# Mutating a nanobody against a DUF2922 domain-containing protein

The target was a DUF2922 domain-containing protein from Peptoniphilaceae.

Target sequence: MDKKYLNLTFVDEGQKQATLRVNTPKDGLDGNTAKAGAQAIVASGIFRAKGKFVAAQKAELVTVTSDTLFTVNE

Starting nanobody, numbered sequentially along the chain: QVQLQESGGGLVQAGESLRLSCAASGGTSSINIMGWFRQAPGKEREFVASINVRRGSTYAMDFVKGRFTISRDNSKNTLYLQMNSLKPEDTAVYYCAAFAILRDYGEPEVDLYWGQGTQVTVSS

Folding the sequences together gives this model.
């Protein structure tokens, strides 16, 4: 089954980067919500690289697929 | 799972006020940020205002600053948006959102929850 999440990469005032994983357990992630979510994260002041975030630099939608190859019966 | 339910939308005339509510239920103890977003037809969803749940500090985007006030009632897990001096440009579906922090070590991770939205229409 597929798992999707958003990687948002932010930059601080000193040009240091940090990446934050964002999940939307109920609704899908898309570019429409990614920019708005990033603005809220910057405004919150909760997350940081070396310094406080000033902007989002990149948004990536990541899809992870896994297939079960083996299960041990108990 | 956090569930968010907006209410209080409607049709008002320019210059009037409206108060939106958002009730949060489910696993709300990890919520650190709540906010309001809006989306007009054919436009991208945009951030309006947020509140830091633990500190109570608030932020509002410049296009609503001085007109909209975000607040929260901790005893009821309810987020509010007081919208004053409404303009036709404020017409949109308004969404409540919550950010729950899952991990703050290694790769930081949050869950973002959305409500279903409530329509606000401001006529001239």
């Amino acid at each position: 089954m597929d798992k999707k999440y958003l990687n948002l990469t932010f930059v601080d005032e000193g040009q240091k980067q940090a990446t934050l994983r964002v999940n939307t357990p109920k609704d899908g992630l898309d570019g429409n919500t990614a920019k708005a979510g990033a603005q809220a994260i910057v405004a919150s002041g909760i997350f940081r690289a070396k310094g406080k975030f000033v902007a989002a630099q990149k948004a990536e939608l990541v899809t992870v697929t896994s297939d079960t190859l083996f299960t041990v019966n108990e | 799972q956090v569930q968010l339910q907006e209410s209080g939308g409607g049709l008002v005339q320019a210059g009037e006020s409206l108060r939106l509510s958002c009730a949060a239920s489910g696993g709300t103890s990890s919520i650190n940020i709540m906010g309001w977003f809006r989306q007009a037809p054919g436009k991208e969803r945009e951030f309006v205002a947020s509140i830091n749940v633990r500190r109570g500090s608030t932020y509002a985007m410049d296009f609503v600053k001085g007109r909209f006030t975000i607040s929260r009632d901790n005893s009821k897990n309810t987020l509010y948006l007081q919208m004053n001096s409404l303009k036709p440009e404020d017409t949109a579906v308004y969404y409540c959102a919550a950010f729950a922090i899952l991990r703050d070590y290694g790769e930081p991770e949050v869950d973002l929850y959305w409500g279903q939205g409530t329509q606000v229409t401001v006529s001239s």

All structures, and all verdicts on whether a mutation strengthened, weakened or preserved binding, were computed rather than measured.

1. With the starting nanobody as the reference, N32->W in CDR1 and S50->I in CDR2 left predicted binding about the same. The old side chains had only grazed the target, whereas W32 lay against target I46, and I50 against target helix residues A40, A43 and S44. The added hydrophobic contact brought no evident benefit, and neither mutation was kept.

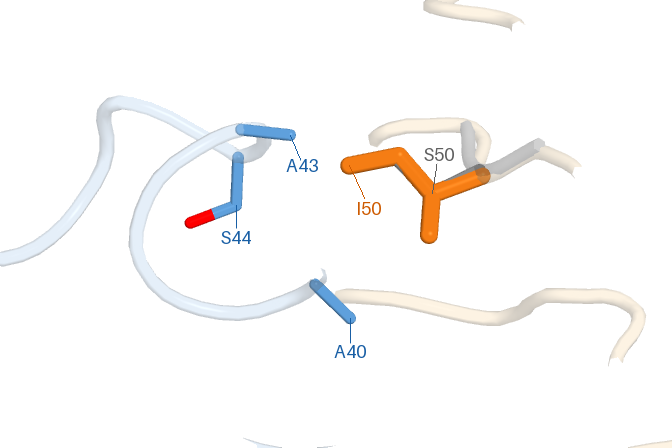
S50->I beside target A40, A43 and S44, with the old side chain gray, the new one orange and target residues blue. Throughout, dashed lines are the polar contacts of just the one model drawn; only those that persist from model to model count as bonds in the text.

2. Y59->L in CDR2, with V110->Y and Y113->I in CDR3, was predicted to diminish binding greatly. In the reference, Y59 touched target A43 and Y113 touched target P25, while V110 formed backbone hydrogen bonds with target R21 and N23 and packed against target V22 and F47. The variant could not be placed reliably on the target, so the cause remained unclear, and it was dropped.

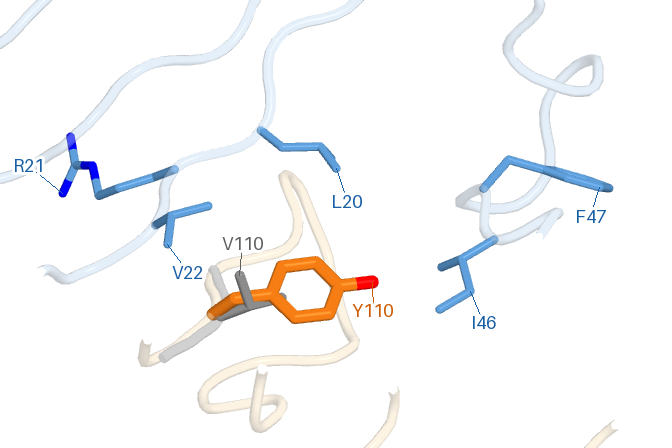
V110->Y among target L20, R21, V22, I46 and F47.

3. The CDR3 mutations D104->Y and V110->I made the nanobody more likely to bind, by the model. D104 had lacked a stable partner, but Y104 reached target I46. I110 kept the backbone bonds and the contact with target F47, and exchanged target V22 for I41. Binder I101 and P108 also gained contacts with target I46 and F47, respectively. Together the mutations probably covered this hydrophobic patch more fully, and the variant became the reference.

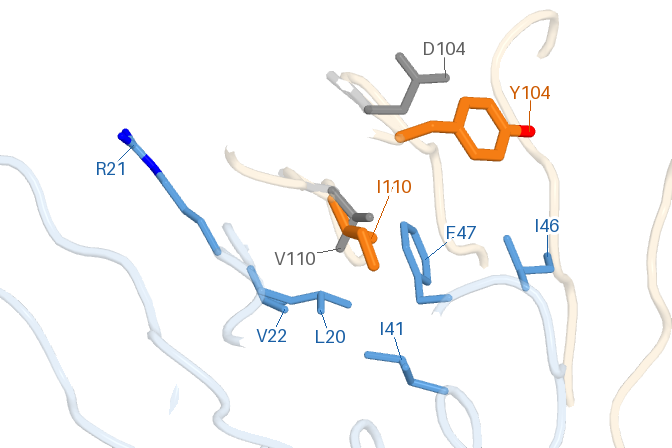
V110->I and D104->Y with target L20, R21, V22, I41, I46 and F47.

4. F99->Y in CDR3 was predicted to boost binding. The ring still rested on target G37, A40 and I41, and the residue now hydrogen-bonded to the backbone of G37. The added hydroxyl seemingly anchored it to the helix, outweighing the loss of framework contacts from binder F37 to target A40 and from binder R45 to target N32. Y99 was carried forward.

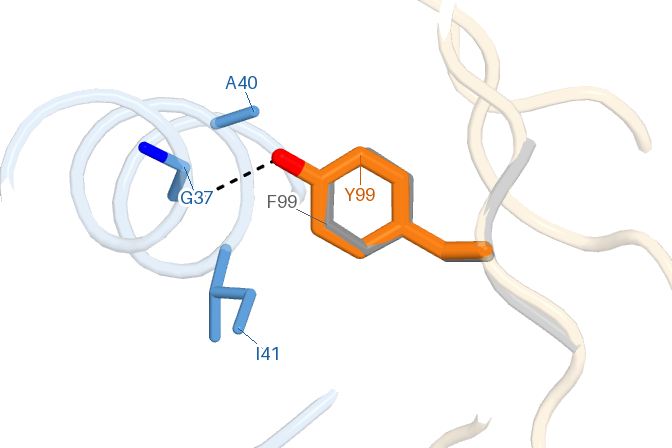
F99->Y beside target G37, A40 and I41.

5. With E109->Y in CDR3, the model rated the nanobody far less likely to bind. Tyrosine still lay against target R21 but lost the glutamate's hydrogen bond to target N23, and binder Y104 came away from target I46. An acidic hydrogen-bond acceptor appeared to suit this polar stretch of strand better than a bulky ring. E109 stayed.

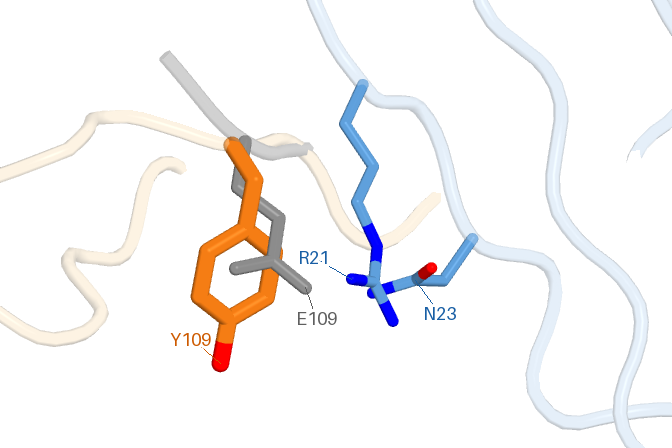
E109->Y next to target R21 and N23.

6. R55->K in CDR2 made no appreciable difference to predicted binding. Neither positively charged side chain held a lasting contact with the target, which probably explained the indifference. The reference was unchanged.

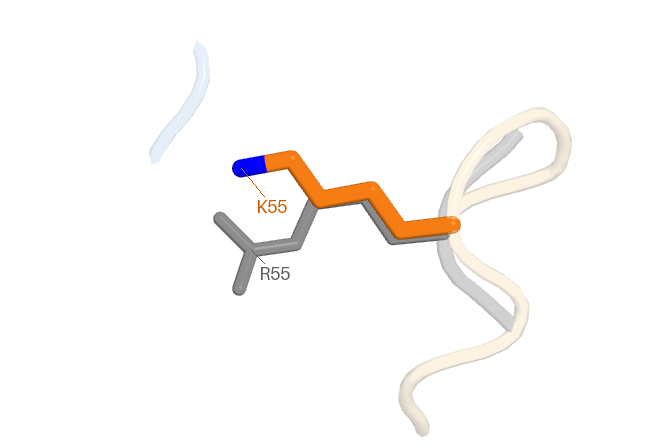
R55->K, with no target residue near enough to be drawn.

7. Combining N52->V and R55->K in CDR2 with A100->V in CDR3 was predicted to boost binding. V52 packed against target S44, replacing the asparagine's hydrogen bond to that residue's backbone. Positions 55 and 100 had no steady partner before or after. Binder L112 gained a backbone hydrogen bond to target T24, while binder D111 and Y113 left target P25. Nonpolar packing or a shift in the loop may have helped, but no mutation could be credited alone. All three entered the reference.

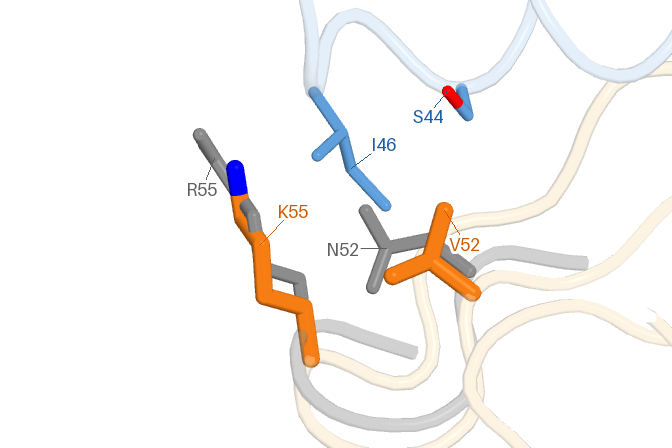
N52->V and R55->K with target S44 and I46.

8. Restoring three starting residues through Y99->F, Y104->D and I110->V was predicted to diminish binding sharply. Position 99 lost its hydrogen bond to target G37, position 104 released target I46, and position 110 no longer reached target I41. These were contacts gained in variants 3 and 4, which suggested that collectively they still mattered. The reference stood.

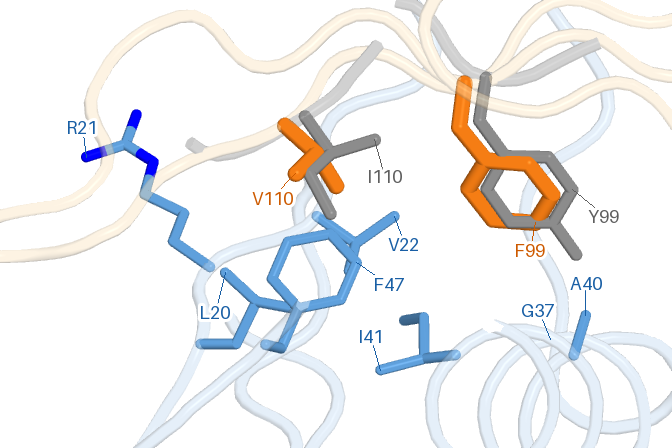
I110->V and Y99->F with target residues including G37, A40, I41 and F47.

9. After I110->Y, the nanobody was about as likely to bind as the reference, by the model. Tyrosine preserved the backbone bonds to target R21 and N23 and the contact with target I41, trading target F47 for L20 and V22. The site evidently had room for a ring, so tyrosine's size alone was an unlikely explanation for variant 2. I110 was retained.

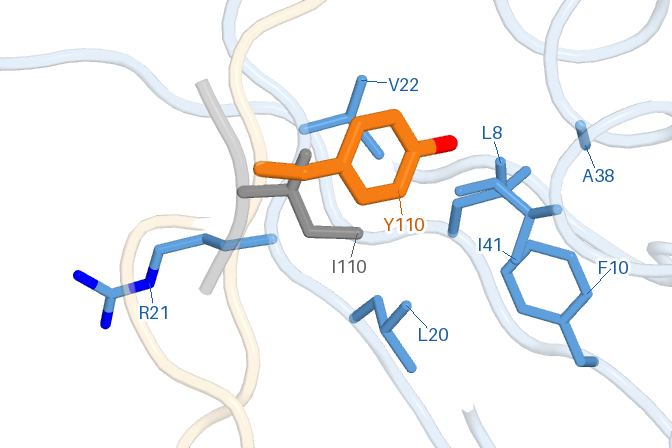
I110->Y among target L8, F10, L20, R21, V22, A38 and I41.

10. I101->L and I110->V, both in CDR3, were predicted to diminish binding severely. The reference isoleucines had covered target I41, I46 and F47 between them, and the variant yielded no dependable bound structure. Moving one branch and removing one methyl group may have spoiled the fit to this patch, though there were no new contacts to confirm it. Both mutations were discarded.

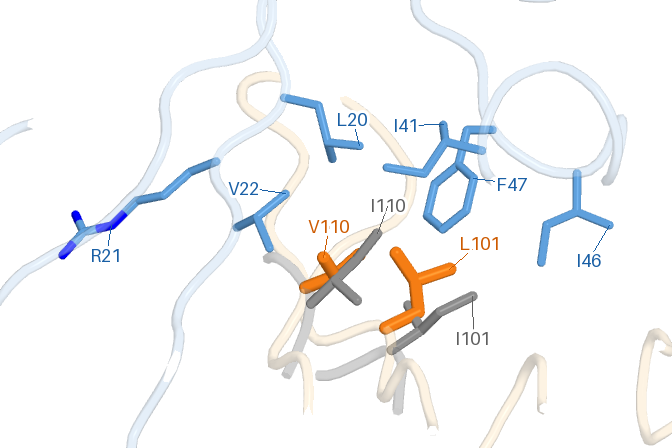
I110->V and I101->L with target L20, R21, V22, I41, I46 and F47.

11. Pairing I33->T in CDR1 with E109->W made binding far less likely, by the model. I33 had rested on target S44 and I46, and E109 had formed a salt bridge with target R21 and a hydrogen bond with target N23. The variant's placement was uncertain. Reduced hydrophobicity at 33 and lost charge at 109 were both plausible causes, and neither mutation was kept.

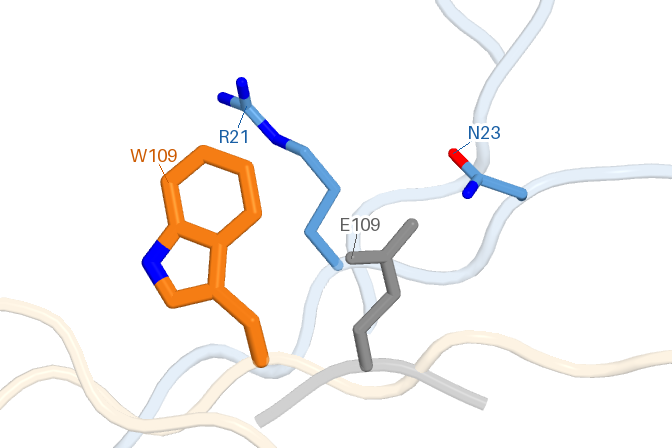
E109->W beside target R21 and N23.

12. On its own, Y104->R was predicted to diminish binding greatly. Arginine gave up target I46 and merely brushed target N23, while binder P108 lost its backbone bond to target R21 and its contact with target F47. A charged side chain apparently could not replace the ring on this hydrophobic surface, and the neighbouring loop seemed to loosen. Y104 remained.

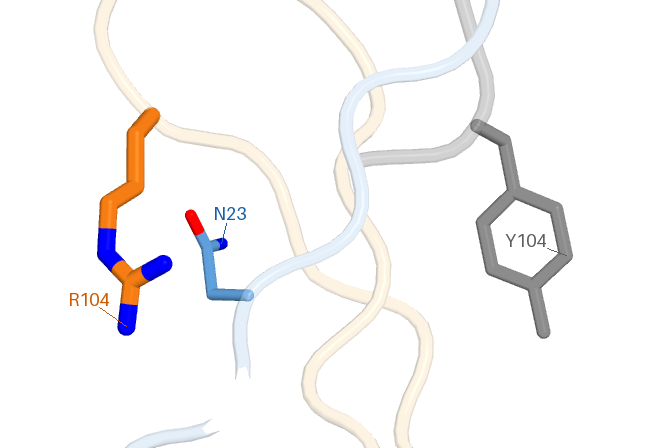
Y104->R near target N23, with the old binder laid onto the new pose.

13. Y59->F together with Y104->R left the nanobody much less likely to bind, by the model. F59 touched target A43 as tyrosine had, so that contact did not need the hydroxyl. R104 again abandoned target I46, and binder P108 again lost its backbone bond. The resemblance to variant 12 pointed to arginine as the main cause, and the pair was rejected.

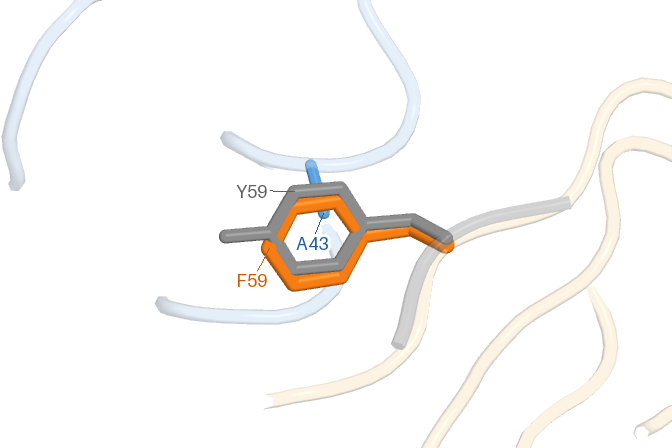
Y59->F beside target A43.

14. The combination of I101->V and Y104->I was predicted to diminish binding. The shorter V101 held target F47 but no longer reached target I46, which I104 still touched. Two smaller hydrophobic residues probably covered the patch less well, although their effects could not be separated. The reference was kept.

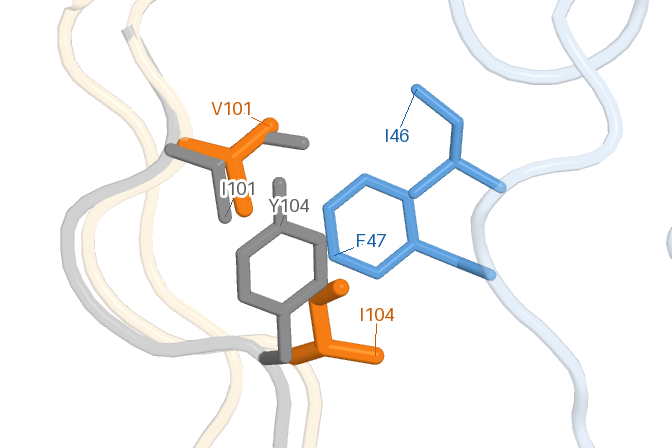
Y104->I and I101->V with target I46 and F47.

15. By the model, V100->P, I101->V and I110->V in CDR3 made binding far less likely. V100 had no stable target contact, whereas the isoleucines had gripped target I41, I46 and F47. No trustworthy complex emerged. Proline may have distorted the loop, or the valines may have fallen short of the patch. None was adopted.

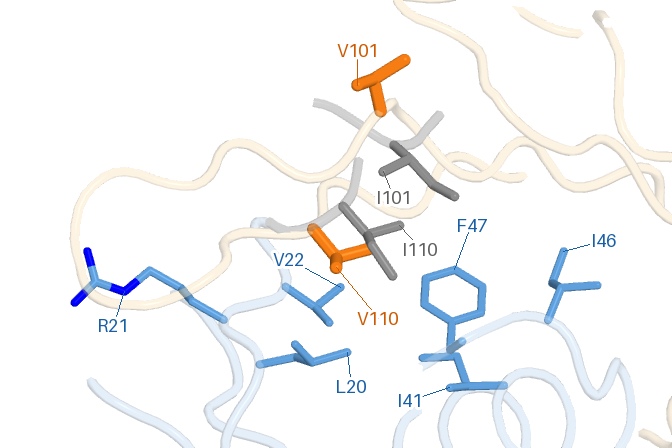
I110->V and I101->V among target L20, R21, V22, I41, I46 and F47.

16. A variant carrying I101->V, R103->Y and E109->Q in CDR3 was less likely to bind, by the model. V101 again lost target I46, and Y103 lacked even the arginine's glancing contact with target F47. Q109 hydrogen-bonded to target R21 and N23 but, being neutral, formed no salt bridge. Binder Y104 and P108 also lost contacts. Poorer packing and the missing charge could both have contributed, and the reference stood.

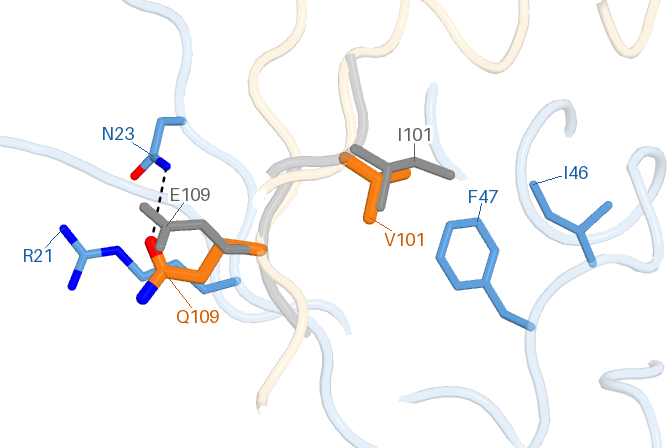
E109->Q and I101->V with target R21, N23, I46 and F47.

17. Y59->L, Y104->F and E109->Y were together predicted to diminish binding steeply. The original residues had engaged target A43, I46, R21 and N23, but their replacements could not be located with confidence. E109->Y had been damaging alone in variant 5, making it a likely contributor and leaving the other two unresolved. The variant was set aside.

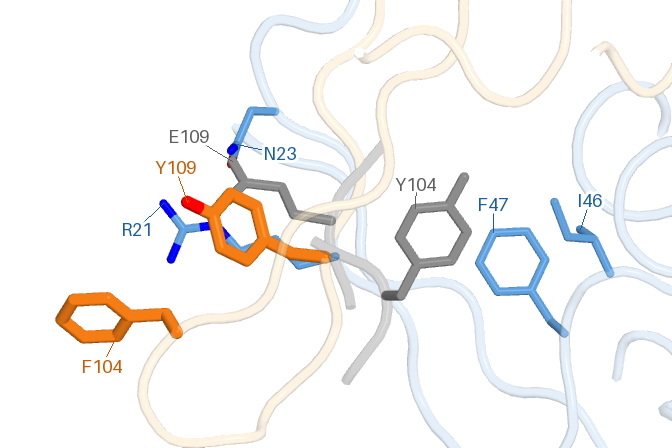
E109->Y and Y104->F with target R21, N23, I46 and F47.

18. With Y99->H and D111->T in CDR3, the nanobody was far less likely to bind, by the model. Histidine kept the hydrogen bond to target G37 and the contact with target I41, but stopped packing against target G37 and A40. T111 lost the aspartate's hydrogen bond to target N23, and binder I101 and Y104 both left target I46. Preserving the bond at 99 was apparently not enough, though either mutation could have been responsible. Neither was kept.

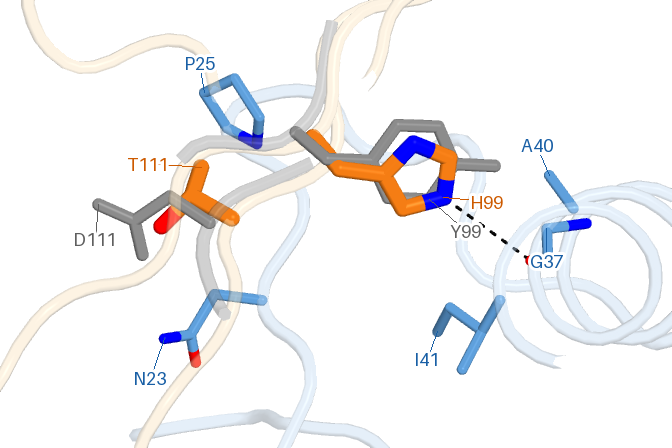
Y99->H and D111->T with target N23, P25, G37, A40 and I41.

The best design overall was variant 7, which carried N52->V, R55->K, F99->Y, A100->V, D104->Y and V110->I. By the model, it was far more likely to bind than the starting nanobody, and its interface was predicted with confidence.

Final sequence: QVQLQESGGGLVQAGESLRLSCAASGGTSSINIMGWFRQAPGKEREFVASIVVRKGSTYAMDFVKGRFTISRDNSKNTLYLQMNSLKPEDTAVYYCAAYVILRYYGEPEIDLYWGQGTQVTVSS

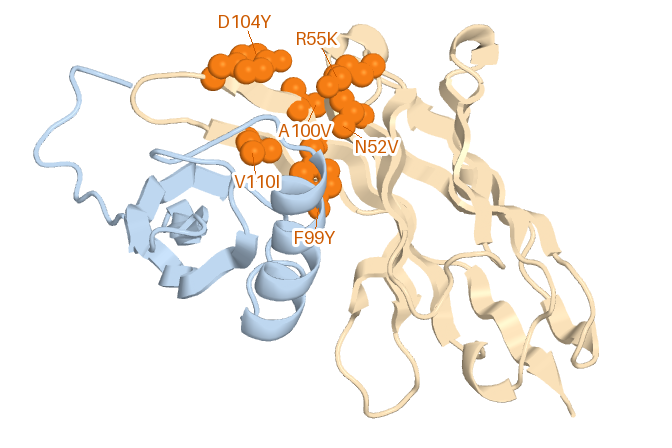
The whole final complex, with the target pale blue, the binder pale orange and side chains that differ from the start as orange spheres.

The predictions favored a binder whose CDR3 paired with a target strand and covered the hydrophobic patch beside it. Binder P108, I110 and L112 supplied backbone bonds to target R21 and N23, supported by acidic side chains at 109 and 111. The patch of target I41, I46 and F47 was best served by sizeable hydrophobic residues: isoleucine at 101, tyrosine at 104, and isoleucine or tyrosine at 110. Against the target helix, the predictions preferred tyrosine at 99 for its combination of packing and hydrogen bonding, alongside binder V52, Y59 and the framework aromatics F37, F47 and W114.

They disfavored a charged residue at 104, an aromatic at 109, and combinations that shortened or reshaped the isoleucines at 101 and 110. Extra hydrophobic bulk at binder positions 32 and 50 added contacts without any predicted gain in binding.